Shaping a nanobody against a RES domain protein

Our starting design was a nanobody modelled against a RES domain-containing protein from Verrucomicrobiota, with its long CDR3 loop lying across the target's surface.

The target: MISAWRIVQSHWAERAFDGEGARLYGGRWNPVGSPVVYLADTRALAALETLVHAEGSLRHVRYVRYEVSFAKQLVETADLSGVAEVMKGCMVSPRTQAVGTAWLARGSQPVLEVRSAIIPEEPNYLLNPRHPRFDRIKIGKAEPFAFDPRLK

The starting nanobody: QVQLQESGGGLVQAGGSLRLSCAASGTIFSDNVMGWYRQAPGKEREFVAAIRSDGIPVYADSVKGRFTISRDNAKNTVYLQMNSLKPEDTAVYYCAVFLRVSGMGDFDDYWGQGTQVTVSS

Predicted structure:
Amino acid sequence: MISAWRIVQSHWAERAFDGEGARLYGGRWNPVGSPVVYLADTRALAALETLVHAEGSLRHVRYVRYEVSFAKQLVETADLSGVAEVMKGCMVSPRTQAVGTAWLARGSQPVLEVRSAIIPEEPNYLLNPRHPRFDRIKIGKAEPFAFDPRLK
Amino acid sequence: QVQLQESGGGLVQAGGSLRLSCAASGTIFSDNVMGWYRQAPGKEREFVAAIRSDGIPVYADSVKGRFTISRDNAKNTVYLQMNSLKPEDTAVYYCAVFLRVSGMGDFDDYWGQGTQVTVSS
């Protein structure tokens, strides 16, 4: 069993796993138009991923955190050999998005293991919310989460 | 906080065209998505099209090739050009603005009051 974490604002909790934000905005590993759910390998990495994209003050925002668990057999490991250099940049690249597009088109596994762009030694995971076996992924309870008030 | 005003709805015959507009006012972050949803009587609200602030669009399969979304960032206005209209396109069309609040797919959403589009056969 693999555990991964997702942090979302509390008012979004009912929609935390439908992939709508990634479909509307795109992400590092998915183009605009593809619903994908992003997970981090650790609680600390999930918090860091949230912080680097946060706009406005953290003090007035309420979050929830989910533990997400899945069997190792549901995970496909991304082939990152062709994208190593573009992963180092802060800018989103069509080449990393193509990795996600190919995974979605294959449809073989509901989970893709990729690397964190923030902490490249650590994995991140993508969920395909429309995969036939998505229901084998265990989504824990929404637990209240707040950033330490010393963070700005 | 964000106010949305749709316009351009009406009655049109099948095969015809309409252009919807939606102006957003209030506090709008630079990284946003504007879009259109629709709701026919007795059905759930469904996605039609959206466009990111840098101009990248996404469309529902049912409207691809017939509808074109565009935006004017200086006016915070989104447009939906609807061509080759069918009776099945009859619905109330809602403008929406989505403001990103994290990189993990979270957003605040704001909605207009809707504008009626009726396509007669």

Every structure and binding outcome here was computed, and none was measured. Numbering runs sequentially along each chain, without an antibody scheme.

The binder's V33, R52, F98 and R100 gathered around target L24 and Y25, while CDR2 covered target V32. Framework residues Y37 and F47 met target E20 and R23, and the rest of CDR3 reached target R6, W12, Y38 and E49. Each mutant was compared with the best design up to that point, which I'll call the parent sequence.

The binder with L99R+G105M+D108E was predicted to bind more avidly than the parent sequence, and replaced it. In CDR3, M105 filled space against target G21, A22 and Y38, and R99 gained a salt bridge to target E55. E108 lost the aspartate's hydrogen bond to target H11. This mutant alone could not apportion the credit.

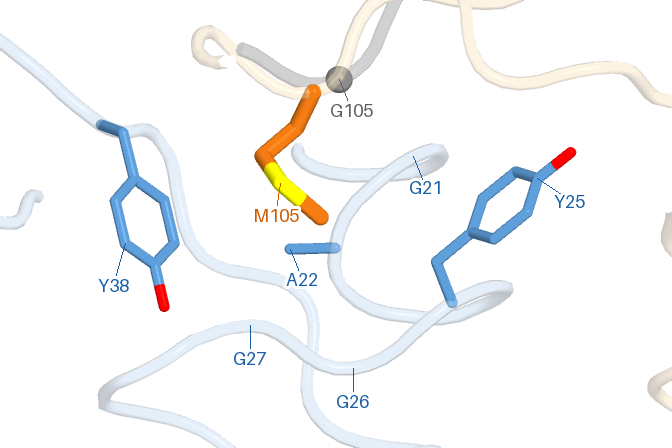
G105M beside target G21, A22 and Y38, with the old side chain gray, the new one orange and target residues blue. Only one of the repeated predictions is pictured each time, with dashes for its possible hydrogen bonds; the description keeps to bonds found in a majority of the models.

The G103S variant was a stronger predicted binder and was carried forward. This CDR3 position kept its backbone hydrogen bond with target E49 and added bonds to target E49 and H53. A small hydroxyl probably suited that polar patch.

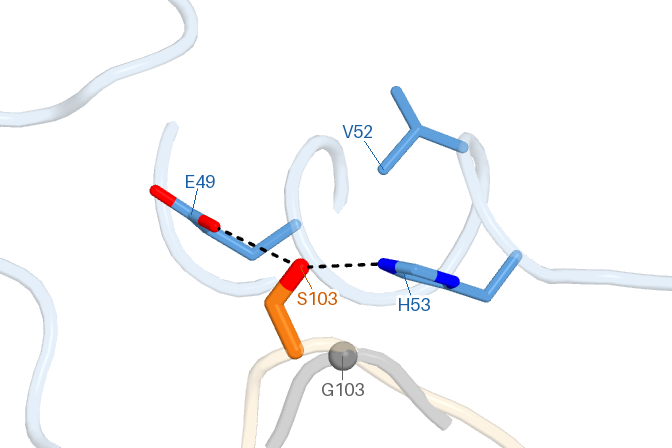
G103S with target E49, V52 and H53.

Basically, R52G pushed predicted binding far downward. The CDR2 arginine had rested against target Y25 and hydrogen-bonded to its backbone. Glycine did neither, and new CDR3 backbone bonds to that tyrosine apparently could not compensate.

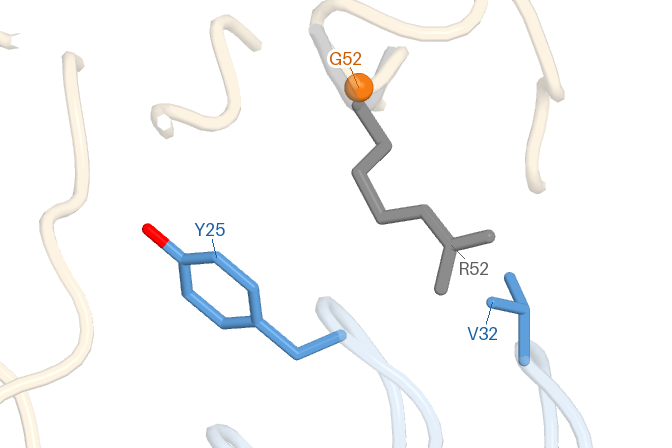
R52G with target Y25 and V32.

The binder with S102I+S103G+F107I came out as a much weaker predicted hit. It could not be placed reliably, so there were no new contacts to read. It had given up the helpful S103, along with S102 beside target T50 and a ring lying against target W12, G21 and Y25.

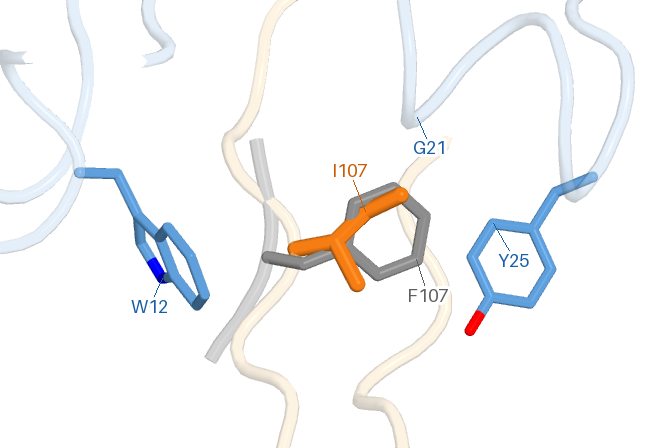
F107I with target W12, G21 and Y25.

Next came V58L, and the predicted call was enhanced binding. In CDR2, valine had touched target L24 and V32, while leucine also reached R23 and G33. The longer aliphatic chain seemed to cover this patch better, and it joined the parent sequence.

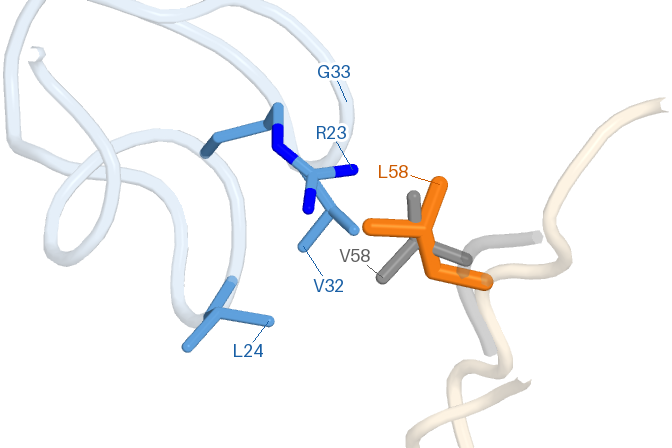
V58L with target R23, L24, V32 and G33.

D106A was expected to leave the binder holding on about as tightly, so the parent sequence stayed. Alanine kept contact with target V8 but lost target W12 and a hydrogen bond to the target's Q9 backbone. This CDR3 carboxylate therefore looked dispensable.

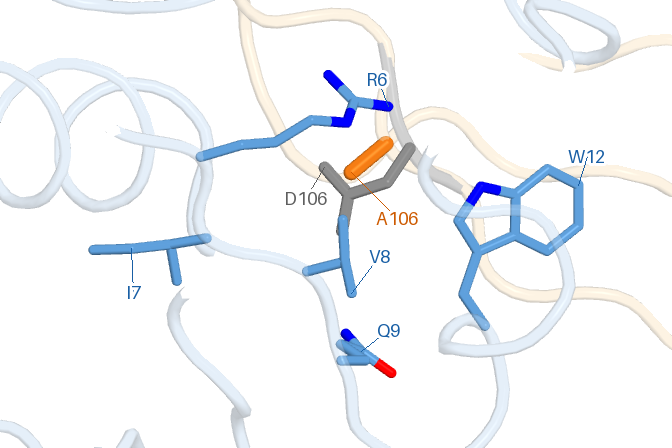
D106A with target V8, Q9 and W12.

The binder with P57R was predicted to bind about as avidly as the parent sequence and was not kept. Proline and arginine both merely grazed target V32, suggesting that this CDR2 side chain contributed little.

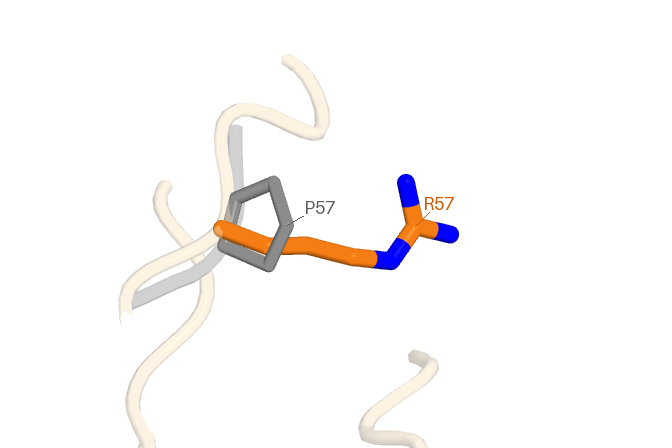
P57R, with no target residue close enough to draw.

The L58F+F107W+E108Y variant was a far weaker binder in the prediction, and its pose shifted. W107 retained the old ring's neighbours, and Y108 traded target Q9 for the target's own L58. But binder F58 lost its hold on the patch around target V32, and binder Y37 lost its bond to target E20. The added bulk may have displaced the nanobody.

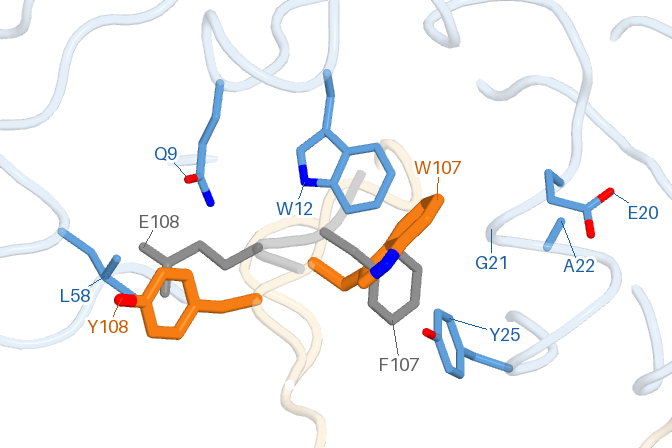
F107W+E108Y with target Q9, W12, Y25 and L58.

F98S sent predicted binding sharply downward. The CDR3 phenylalanine had nestled against target W12 and L24, whereas serine offered only a backbone hydrogen bond to target Y25. Lost hydrophobic packing was the likely cost.

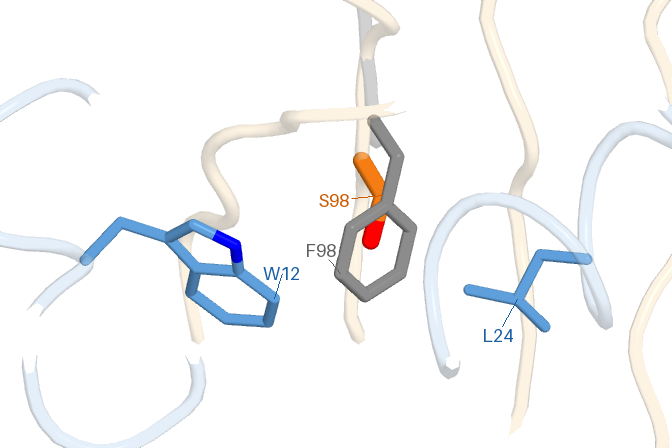
F98S with target W12 and L24.

The binder with F98Y was a comparable predicted hit, leaving the parent sequence in place. Tyrosine preserved the contacts with target W12 and L24. Taken with the serine result, this suggested that the ring mattered and an extra hydroxyl added little.

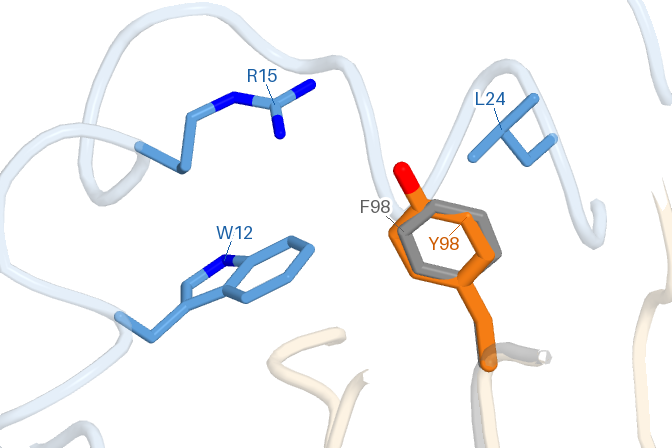
F98Y with target W12, R15 and L24.

For F29W+S102V+M105Y, the predicted call was greatly reduced binding. Binder positions 29, in CDR1, and 102 were marginal contacts before and after. Y105 kept only target Y38 from methionine's broad footprint, and binder S103 lost its backbone bond with target E49. Perhaps a rigid ring fitted poorly where a flexible chain had lain, though it was not tested alone.

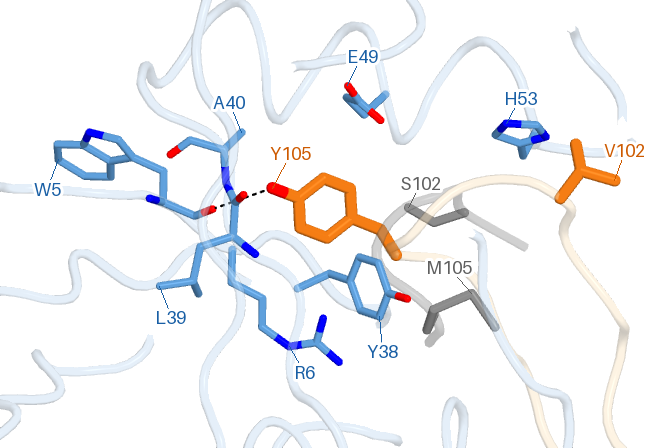
M105Y+S102V with target Y38, E49 and H53.

By prediction, I56Q+D106S+E108W left binding about as tight, and it was not adopted. Q56 still lay against target V32, S106 kept the aspartate's neighbours, and W108 exchanged target Q9 for target H11 and V61. Binder S103 lost contacts with target E49 and H53, so gains and losses may have cancelled.

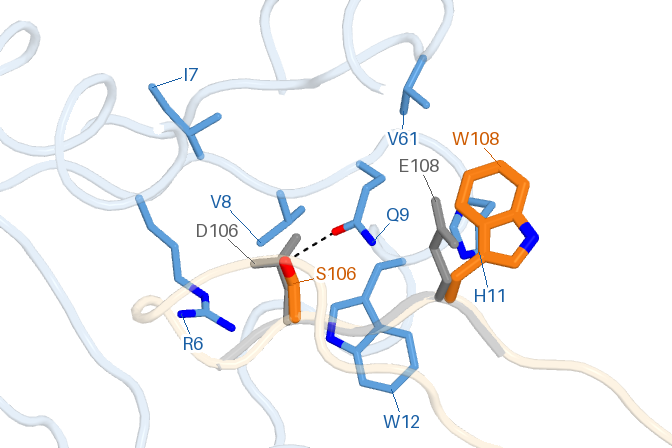
D106S+E108W with target V8, Q9, H11, W12 and V61.

The binder with R100L+F107V+D109E was expected to bind more avidly, and became the parent sequence. L100 stayed against target Y25, adding a backbone bond to it and contact with target H53. The smaller V107 let go of target W12 but kept G21 and Y25. E109 traded a hydrogen bond to target H11 for a salt bridge with target R15, plausibly through its longer reach. Any of these CDR3 substitutions could have contributed.

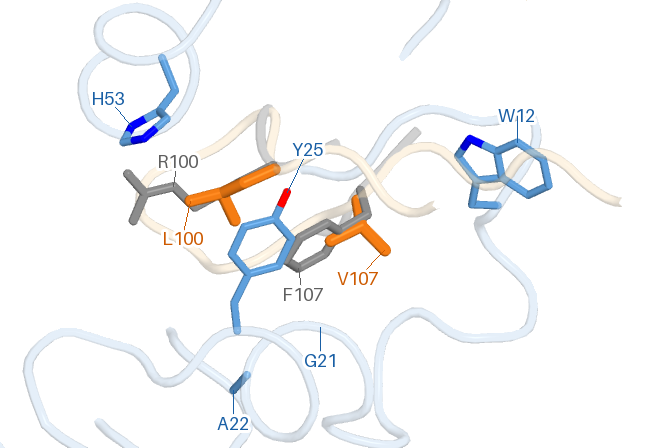
F107V+R100L with target W12, G21, Y25 and H53.

Put simply, M105G pushed modelled binding downward. Returning to glycine removed the packing against target G21, A22, G27 and Y38. This isolated one of the first mutant's substitutions and supported the idea that methionine helped by filling that space.

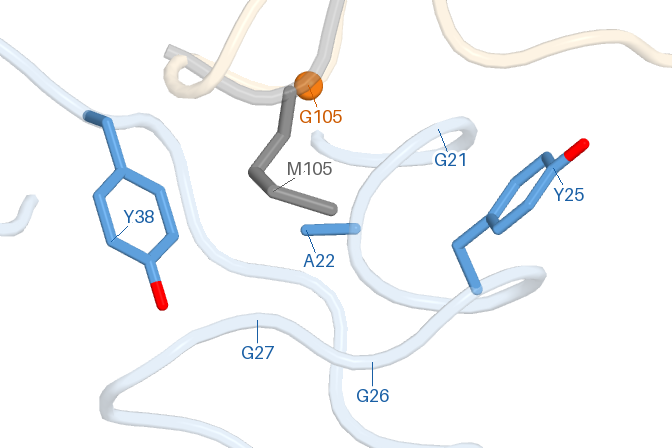
M105G with target G21, A22, G27 and Y38.

The binder with R52W+L58W+E108T was a far weaker predicted hit, with no dependable placement on the target. Previously, binder R52 had held target Y25, binder L58 had covered target R23, V32 and G33, and binder E108 had bonded to target Q9. The tryptophans may have crowded CDR2, but no new contacts could confirm that.

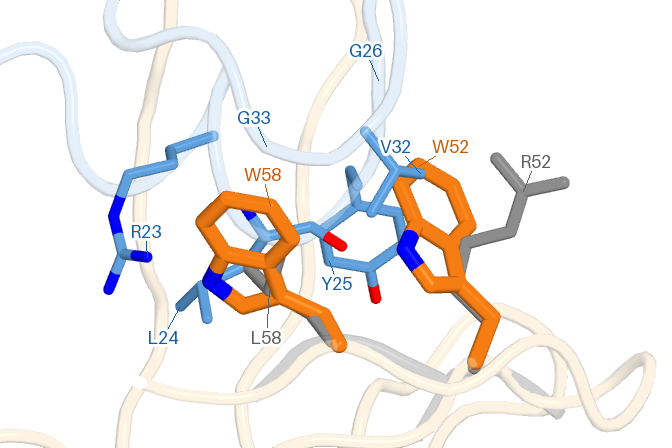
R52W+L58W laid onto the earlier design's pose, with target R23, Y25, V32 and G33.

Then came R52H+L58V+E109D, where the predicted call was much reduced binding. Neither shortened CDR2 residue held a steady contact, and neighbouring binder I56 lost target V32. D109 left target W12 and R15 for Y25. Valine at binder position 58 had made contact in earlier designs, so its size alone seemed unlikely to explain the loss.

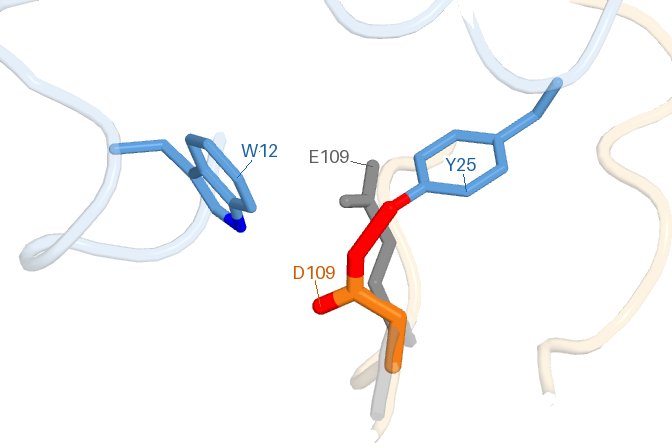
E109D with target W12 and Y25, the old binder laid onto the new pose.

A50G+L58Y+S102Y was expected to leave the binder attached far less tightly, and no reliable pose emerged. Binder A50 had only brushed target L24, and binder S102 had skirted target E49, T50 and H53. Replacing the well-seated binder L58 with a ring was one possible cause, but the substitutions could not be separated.

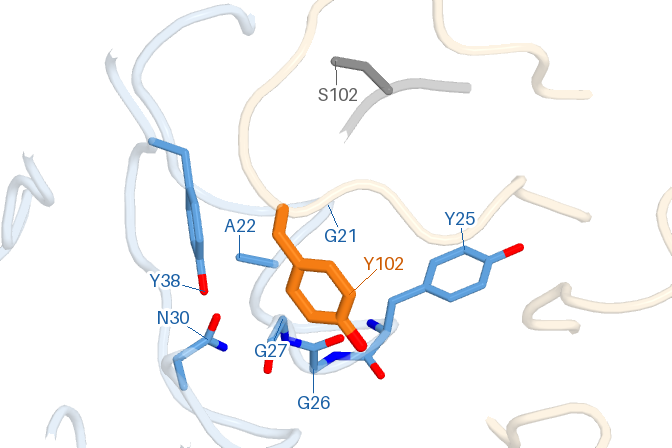
S102Y laid onto the earlier design's pose, with target G21, A22, Y25 and Y38.

The best design overall carried V58L+L99R+R100L+G103S+G105M+F107V+D108E+D109E, and its predicted binding was far better than that of the starting design.

Its sequence: QVQLQESGGGLVQAGGSLRLSCAASGTIFSDNVMGWYRQAPGKEREFVAAIRSDGIPLYADSVKGRFTISRDNAKNTVYLQMNSLKPEDTAVYYCAVFRLVSSMMDVEEYWGQGTQVTVSS

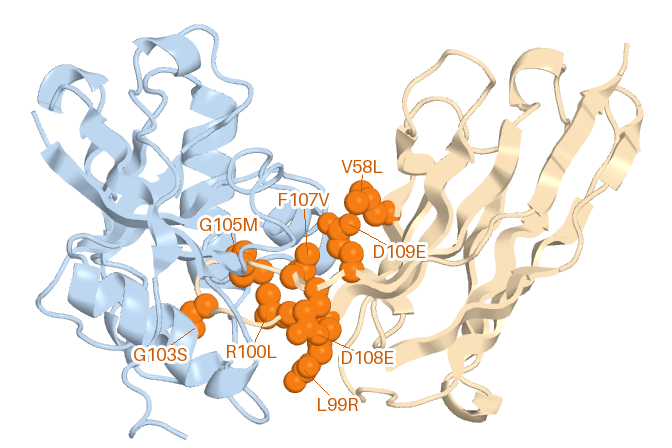
The final complex, with the target pale blue, the binder pale orange and side chains that differ from the start as orange spheres.

So what does this target want? The predictions favored a firm hold around target L24 and Y25, with arginine at binder position 52 and phenylalanine or tyrosine at 98. They also favored leucine at binder position 58 over target V32, serine at 103 beside target E49 and H53, and methionine at 105 against target G21, A22 and Y38. Single substitutions supported each of these choices.

Binder R99 and E109, paired with target E55 and R15, were favored only as parts of combinations, as were binder L100 and V107. Binder positions 56, 57, 106 and 108 appeared more forgiving. The predictions argued against stripping the side chains from binder positions 52, 98 or 105. They also disfavored every combination that put an aromatic ring at 58, 102 or 105, although none of those rings was tested alone.